A binder for this site on a toxin from Methylococcaceae faces a mixed chemical problem. The surface combines greasy side chains, charged loops and exposed backbone, and any polar group stripped of water needs a new partner in return.

The target's sequence is: MQPYVLTQLAANDLKDIARYTLGQWGKKQSLQYANLLEKRFQEIADSTVISRSFSNLYPQIRVTHCEHHYIFYVHDEGERPCILAVLHERMDLVSRLPDRLG

We start from this nanobody: QVQLVESGGGSVQAGGSLRLSCAASGRTPLIKIMAWFRQAPGKERENVAVIKVFSGKTYYAESVKGRFTISRDNAKNTVYLQMNSLKPEDTAVYYCAAIRLKLADDSDGYERYYWGQGTQVTVSS

Modelled complex:
Amino acid sequence: MQPYVLTQLAANDLKDIARYTLGQWGKKQSLQYANLLEKRFQEIADSTVISRSFSNLYPQIRVTHCEHHYIFYVHDEGERPCILAVLHERMDLVSRLPDRLG
Amino acid sequence: QVQLVESGGGSVQAGGSLRLSCAASGRTPLIKIMAWFRQAPGKERENVAVIKVFSGKTYYAESVKGRFTISRDNAKNTVYLQMNSLKPEDTAVYYCAAIRLKLADDSDGYERYYWGQGTQVTVSS
């Protein structure tokens, strides 16, 4: 049982990242990048990350950075954290995230 | 999962106002849409108002535009329906509904819709 859950959107983000990194860097580096993201998800579950609030409008959404991506998540007390999205750091995060989540 | 409890229903004279509340509990950070529906006797349940939690966008049935306002209190996980200028045809059981985000491990039978028990609104002439 994984110590975190993914939204379908976050799972799709990870597939897109894997496809991109494989095409740009090859299998070895793509796997290393995926392992760094996985490690950050484990740290989110362990509550050992440095993170910030995404905005005052959504105070429960937390953001942490990993390599070239921001990871957006929620972590209720007593629950596994839920990864909402994994977006490239150069994207317009303020406009992109609310529209993607609905 | 997610539990929804409505309150604030009652009887009022035409032209009056009521404020409905819907308190959400459980996995509430995963809710992406909250809505109010109503069902009058002998009629089908109809959507009255919708709020998209993450974008804040709202939508209203034509019959209630300008009279009803949906709003949300994130700190209390509560959605409100302010009903002004009430008419006898607004008489119905009002239901709160929520839809949560789809998770990657949801089965193909995904149950992401949640309903409250309903609260009666009666508007007399």
């Amino acid at each position: 049982m994984q110590p975190y859950v993914l939204t379908q959107l976050a799972a799709n983000d990870l597939k897109d990242i894997a496809r991109y990194t494989l095409g740009q860097w090859g299998k070895k580096q793509s796997l290393q990048y995926a392992n760094l993201l996985e490690k950050r998800f484990q740290e989110i579950a362990d509550s050992t990350v440095i993170s910030r609030s995404f905005s005052n409008l959504y105070p429960q959404i937390r953001v942490t950075h990993c390599e070239h991506h921001y990871i957006f998540y929620v972590h209720d007390e007593g629950e596994r954290p839920c990864i909402l999205a994994v977006l490239h750091e150069r994207m317009d995060l303020v406009s992109r995230l609310p529209d993607r989540l609905g | 999962q997610v539990q929804l409890v409505e309150s604030g229903g009652g009887s009022v004279q035409a032209g009056g106002s009521l404020r409905l509340s819907c308190a959400a509990s459980g996995r509430t950070p995963l809710i992406k849409i909250m809505a109010w529906f109503r069902q009058a006797p002998g009629k089908e349940r109809e959507n009255v108002a919708v709020i998209k939690v993450f974008s804040g966008k709202t939508y209203y049935a034509e019959s209630v535009k300008g009279r009803f306002t949906i709003s949300r209190d994130n700190a209390k996980n509560t959605v409100y329906l302010q009903m002004n200028s009430l008419k006898p045809e607004d008489t119905a059981v009002y239901y709160c509904a929520a839809i949560r985000l789809k998770l990657a491990d949801d089965s193909d039978g995904y149950e992401r819709y949640y309903w409250g028990q309903g609260t009666q609104v009666t508007v007399s002439s």

Numbering runs sequentially along each chain, not by an antibody scheme. Nothing here was tested in an assay: structures and effects on binding all come from a model. Each step mutates the best design so far, and only improvements carry forward. Mutated residues always belong to the binder, and their contact partners to the target.

Step 1 puts isoleucine in place of Arg27 and tryptophan in place of Phe54. Arg27, in CDR1, forms a salt bridge with the target's Asp76. Phe54, in CDR2, rests against Tyr58, Ile61, Pro98 and Leu101, with a backbone hydrogen bond to Tyr58. The pair is predicted to underperform the starting design. Both the bridge and the hydrogen bond disappear, and either loss could be responsible.

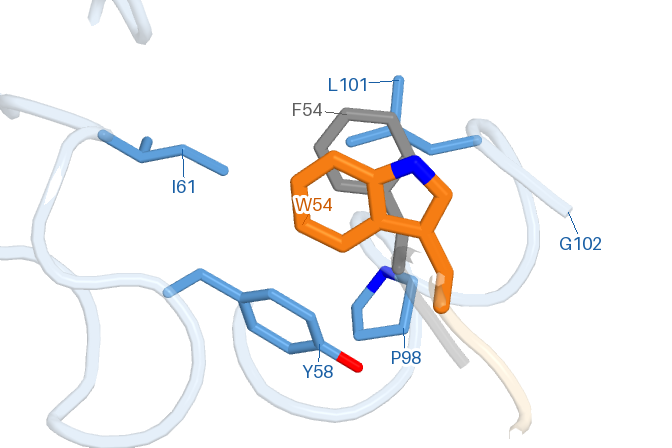
Tryptophan in place of Phe54 near the target's Tyr58, Ile61 and Leu101, with the old side chain gray, the new one orange and target residues blue. Only one of the repeated predictions is pictured each time, with dashes for its possible hydrogen bonds; the text follows the consensus of the predictions, so the two can differ.

Step 2 puts leucine in place of Pro29, isoleucine in place of Leu30 and proline in place of Ala104. Pro29 touches the target's Gln60, Val74 and Asp76, Leu30 touches Cys82, and Ala104, in CDR3, pairs backbones with Leu6. Our model suggests that these mutations greatly hinder recognition, and it finds no reliable placement. Proline lacks the amide hydrogen that backbone pairing often needs, making it one suspect.

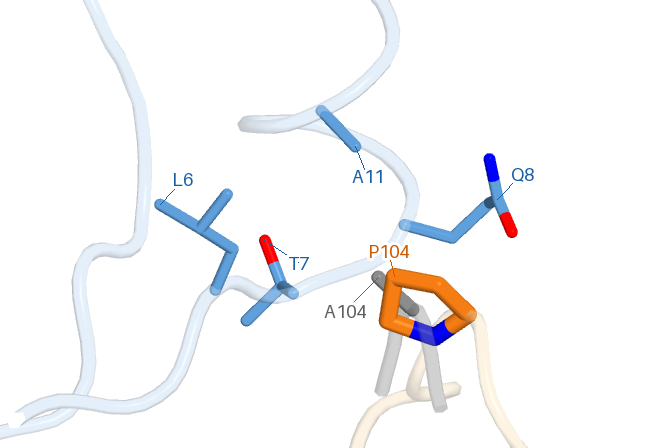
Proline in place of Ala104, beside the target's Leu6, Thr7 and Gln8.

Step 3 puts arginine in place of both Leu30 and Ser55, and threonine in place of Lys102. Leu30 meets the target's Cys82, Ser55 grazes Tyr58, and Lys102 pairs backbones with Gln8. This variant is expected to bind less strongly. Thr102 keeps the pairing and Arg30 bridges to Asp76, but the binder shifts, losing Arg27's bridge and Phe54's hydrogen bond. The new contacts apparently fail to repay the old.

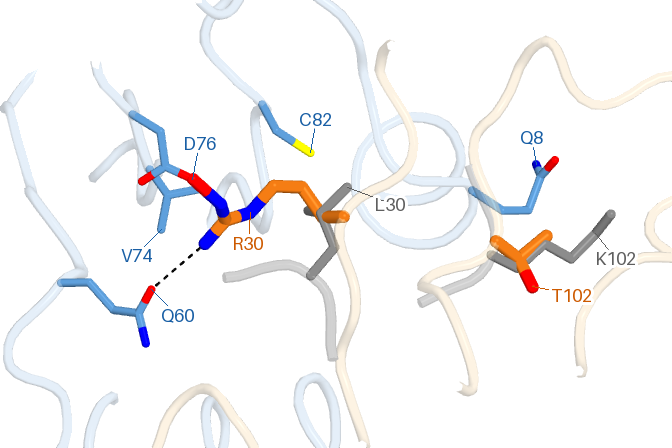
Arginine in place of Leu30 and threonine in place of Lys102, with the target's Gln8, Val74, Asp76 and Cys82.

Step 4 puts serine in place of Pro29, which lies against the target's Gln60, Val74 and Asp76, and asparagine in place of Tyr110, which has no lasting contact. The pair is predicted to outperform the best design so far and is kept. Ser29 retains Val74 and hydrogen-bonds to Asp76. A small donor plausibly suits that carboxylate, although Asn110 could contribute indirectly.

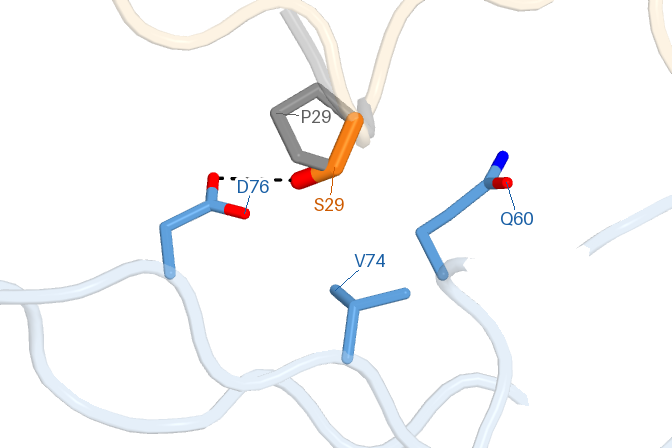
Serine in place of Pro29, near the target's Gln60, Val74 and Asp76.

Step 5 puts phenylalanine in place of Ser29, serine in place of Phe54 and leucine in place of Lys102. The old residues bond to the target's Asp76, cover the Tyr58 patch and pair with Gln8, respectively. Our model suggests much poorer recognition, with no dependable docking. Losing a hydroxyl beside an acid and a ring from a greasy patch could both hurt.

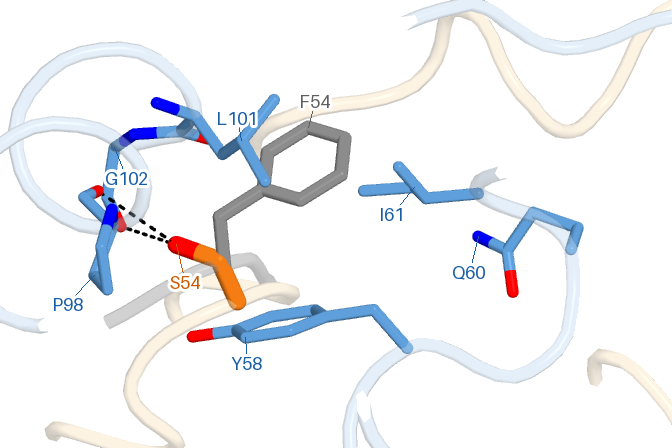
Serine in place of Phe54, facing the target's Tyr58, Ile61, Pro98 and Leu101.

Step 6 puts alanine in place of Thr28, a CDR1 residue without a steady partner. The variant is expected to bind more strongly and becomes the best design so far. The backbones of Ala28 and Ser29 now hydrogen-bond to the target's Asp76, while Arg27 moves its salt bridge to Glu79, near the like charge of Arg80. Removing a branched side chain probably lets the loop settle around Asp76.

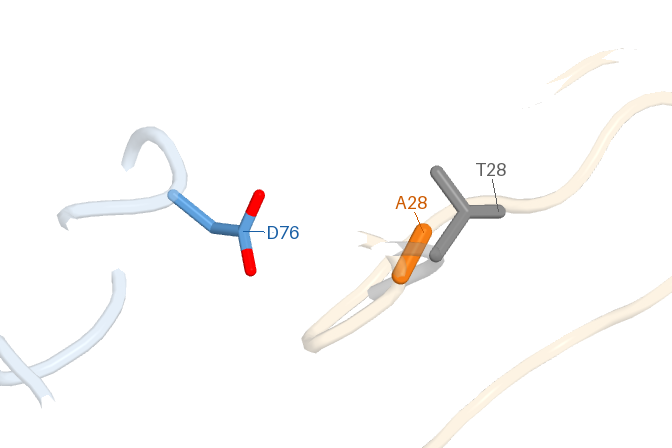
Alanine in place of Thr28, beside the target's Asp76.

Step 7 puts phenylalanine in place of Leu30, which touches the target's Cys82, and arginine in place of the binder's Leu101, which touches Thr7 and the target's own Leu101. The pair is predicted to underperform by a wide margin. Yet Phe30 adds Val5, and Arg101 adds Leu84 and a hydrogen bond to the target's backbone. These contacts do not explain the loss; crowding or a partly buried charge might.

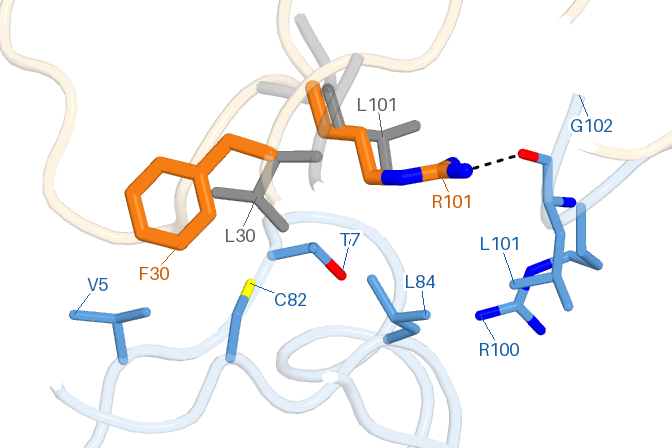
Arginine in place of the binder's Leu101 and phenylalanine in place of Leu30, near the target's Val5, Thr7, Cys82 and Leu84.

Step 8 puts phenylalanine in place of Arg27, isoleucine in place of Ala28 and methionine in place of Leu103. The old residues bridge to the target's Glu79, bond to Asp76 and lean on Thr7, respectively. Our model suggests that recognition suffers badly. Met103 reaches Val5 and Cys82 too, but the bridge and CDR1's backbone bonds to Asp76 vanish, likely outweighing the extra packing.

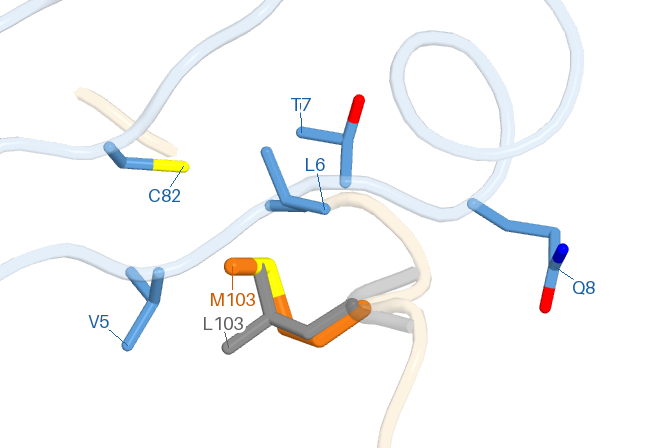
Methionine in place of Leu103, near the target's Val5, Thr7 and Cys82.

Step 9 puts tyrosine in place of both Phe54 and Lys102, and isoleucine in place of the binder's Leu101. Phe54 covers the target's Tyr58, Ile61 and Leu101, Lys102 pairs with Gln8, and the leucine touches Thr7 and the target's Leu101. Weaker binding is predicted. The pairing survives, but Tyr54 loses Ile61 and the new isoleucine keeps only Thr7, so thinner hydrophobic packing may be the cost.

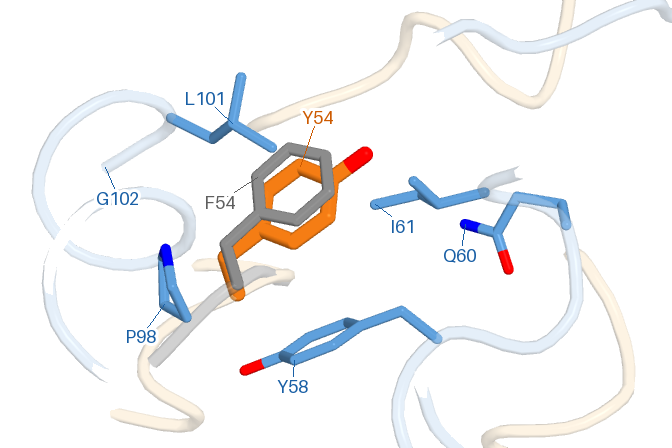
Tyrosine in place of Phe54, among the target's Tyr58, Ile61, Pro98 and Leu101.

Step 10 puts histidine in place of Ser29, serine in place of Lys52 and asparagine in place of Leu103. Ser29 bonds to the target's Asp76, Lys52 brushes Gly102, and Leu103 rests on Thr7. The set is predicted to fall far short of the best design so far. No trustworthy complex emerges, so crowding near Asp76 and lost packing on Thr7 remain guesses.

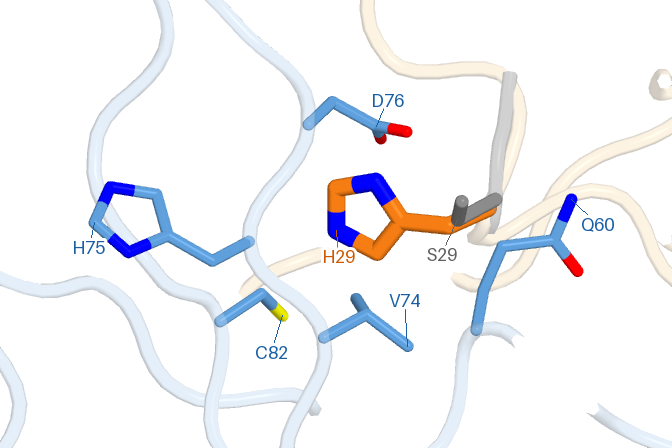
Histidine in place of Ser29, overlaid on the earlier design's pose near the target's Gln60, Val74 and Asp76.

Step 11 puts lysine in place of Arg27, arginine in place of Ser29 and leucine in place of Phe54. The old residues engage the target's Glu79, Asp76 and Tyr58 patch, respectively. Our model suggests sharply reduced recognition. Lys27 hardly reaches Glu79, Leu54 trades Ile61 for Pro98, and Arg29 swaps serine's hydrogen bonds for a salt bridge with Asp76. Matching charges alone seems insufficient.

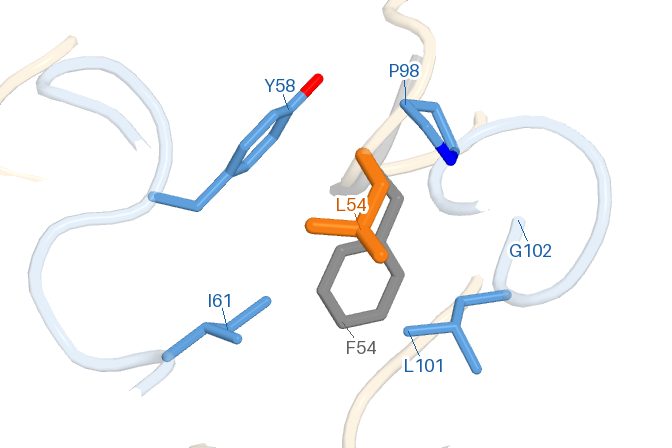
Leucine in place of Phe54, near the target's Tyr58, Ile61, Pro98 and Leu101.

Step 12 puts glycine in place of Ser55, glutamate in place of Asp105 and proline in place of Gly109. Ser55 skims the target's Tyr58, while the other two, in CDR3, lack steady contacts. The variant is expected to bind more strongly, and all three mutations stay. Gly55 takes over the backbone bond to Tyr58 from Phe54, which also leaves Ile61, and Glu105 forms a salt bridge with Arg80. Glycine's flexibility, glutamate's longer reach or proline's stiffening of the loop could each help.

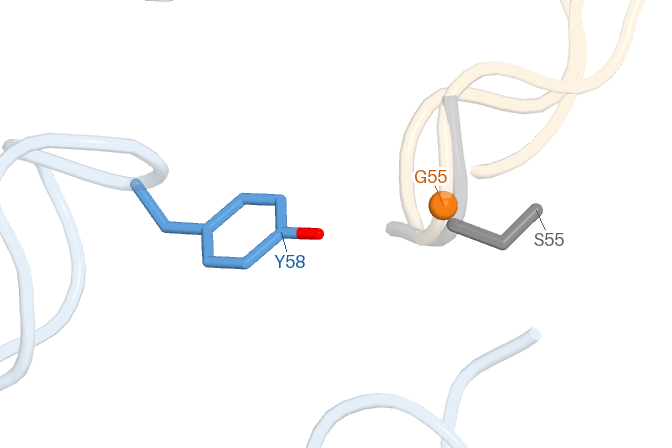
Glycine in place of Ser55, beside the target's Tyr58.

Step 13 puts valine in place of Ile33, a CDR1 residue with no regular contact. It is predicted to match the best design so far. Valine also stays clear of the target, which probably explains the indifference.

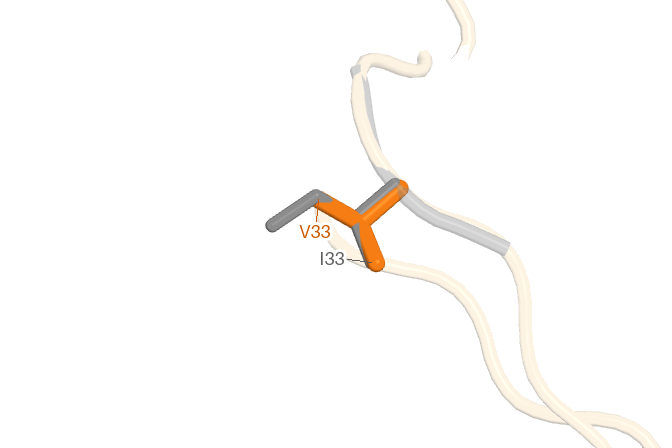
Valine in place of Ile33, with no target residue close enough to draw.

Step 14 puts phenylalanine in place of Leu30, against the target's Cys82, this time alone. Our model suggests that it severely hinders recognition, even though the ring adds Val74. Leucine's shape presumably fits better, and this mutation may account for much of the loss in step 7.

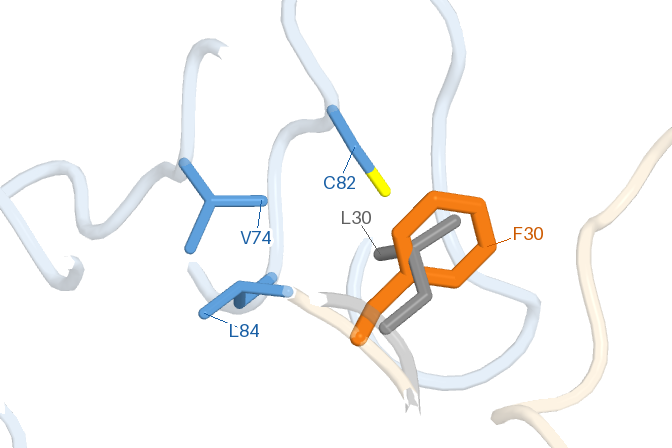
Phenylalanine in place of Leu30, near the target's Val74, Cys82 and Leu84.

Step 15 puts lysine in place of Arg112, a CDR3 residue with no steady partner. The variant is expected to bind about as strongly. Lysine keeps the charge and likewise finds no partner, and small contact changes elsewhere seem to matter little.

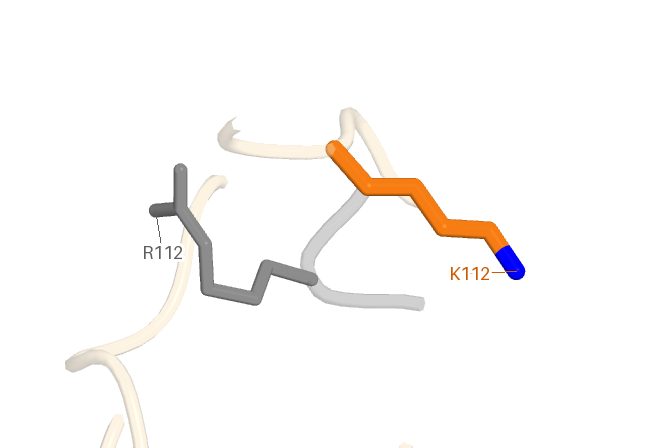
Lysine in place of Arg112, with no target residue near enough to show.

Step 16 puts threonine in place of Ser107, also in CDR3 and free of lasting contacts. Predicted performance is about level. The added methyl group apparently finds nothing on the target to touch.

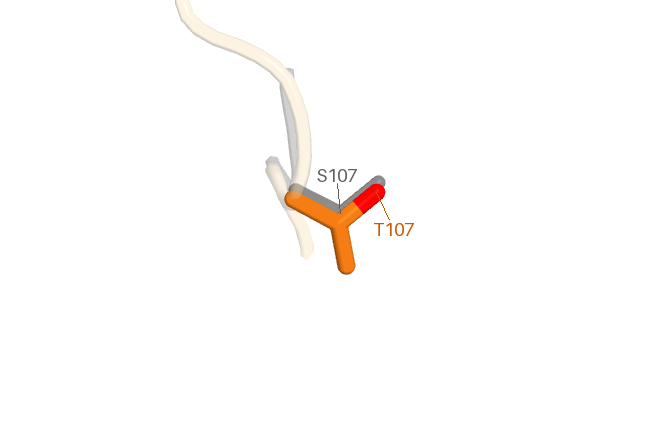
Threonine in place of Ser107, with no target residue in drawing range.

Step 17 puts tyrosine in place of Leu30, the neighbor of the target's Cys82. Our model suggests poorer recognition, though less drastically than with phenylalanine. Tyr30 also touches Val74 and Cys82. A flat ring again seems ill suited here, but the contacts do not explain the milder penalty.

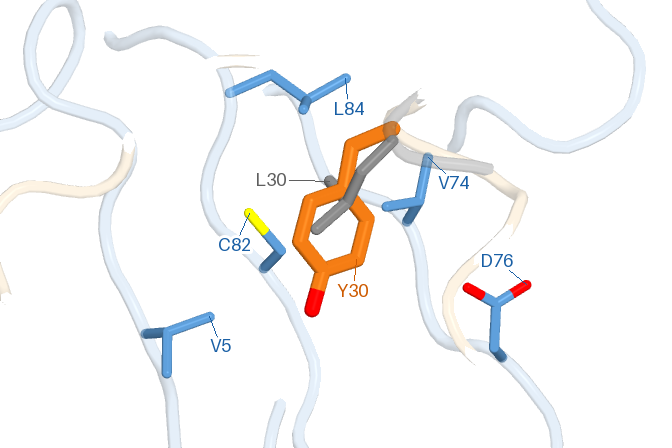
Tyrosine in place of Leu30, near the target's Val74, Asp76 and Cys82.

Step 18 combines valine in place of Ile33, threonine in place of Ser107 and lysine in place of Arg112, all at positions without steady contacts. Binding is expected to stay about the same. None of the new residues engages the target, so there is likely little to add up.

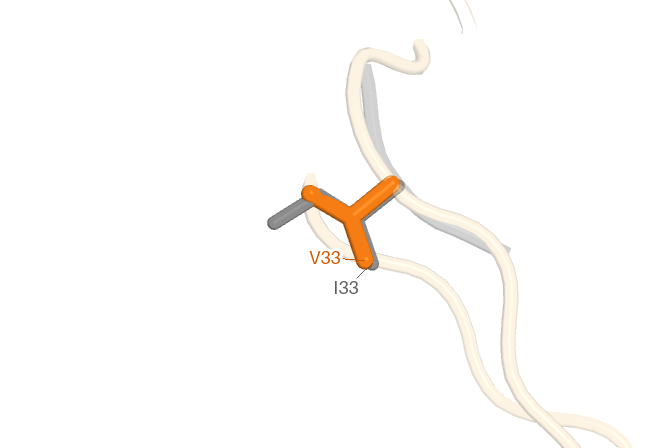
Valine in place of Ile33 in the combined variant, with no target residue close enough to draw.

Step 19 puts tyrosine in place of Phe54, which now rests on the target's Tyr58 and Leu101. It is predicted to roughly match the best design so far. Tyr54 keeps both partners and adds Ile61, so the hydroxyl seems tolerated. The loss in step 9 may therefore lie with the other mutations, although the surrounding design has since changed.

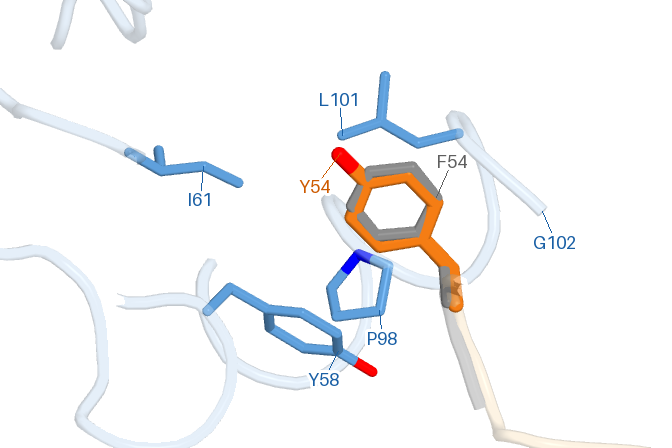
Tyrosine in place of Phe54 alone, with the target's Tyr58, Ile61 and Leu101.

The overall best comes from step 12 and carries Ala28, Ser29, Gly55, Glu105, Pro109 and Asn110. It is predicted to bind far better than the starting design, with a confidently modelled interface.

Its sequence is: QVQLVESGGGSVQAGGSLRLSCAASGRASLIKIMAWFRQAPGKERENVAVIKVFGGKTYYAESVKGRFTISRDNAKNTVYLQMNSLKPEDTAVYYCAAIRLKLAEDSDPNERYYWGQGTQVTVSS

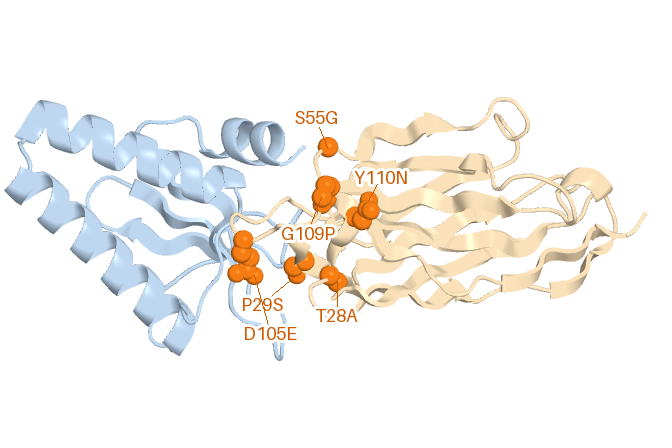
The final complex, with the target pale blue, the binder pale orange and side chains that differ from the start as orange spheres.

The predictions favor small residues at binder positions 28 and 29, letting backbone and a serine hydroxyl bond to the target's Asp76. They favor leucine at 30 against Cys82, and phenylalanine or tyrosine at 54 over Tyr58 and the target's Leu101. In CDR3, the preferred design keeps leucines at 101 and 103 on Thr7, with the backbones of 102 and 104 paired to Gln8 and Leu6. It also has Arg27 bridging to Glu79, Glu105 bridging to Arg80 and Gly55 bonding to Tyr58, though none was tested alone. Framework residues Asn74, Ala75 and Asn77 add hydrogen bonds around the target's Leu57 and Gln60.

The clearest predicted warning is against an aromatic ring at 30. Bulky residues at 28 or 29, a nonaromatic residue at 54 and proline at 104 also look risky, on evidence from combined mutations only. Conservative changes at 33, 107 and 112 offer no predicted gain.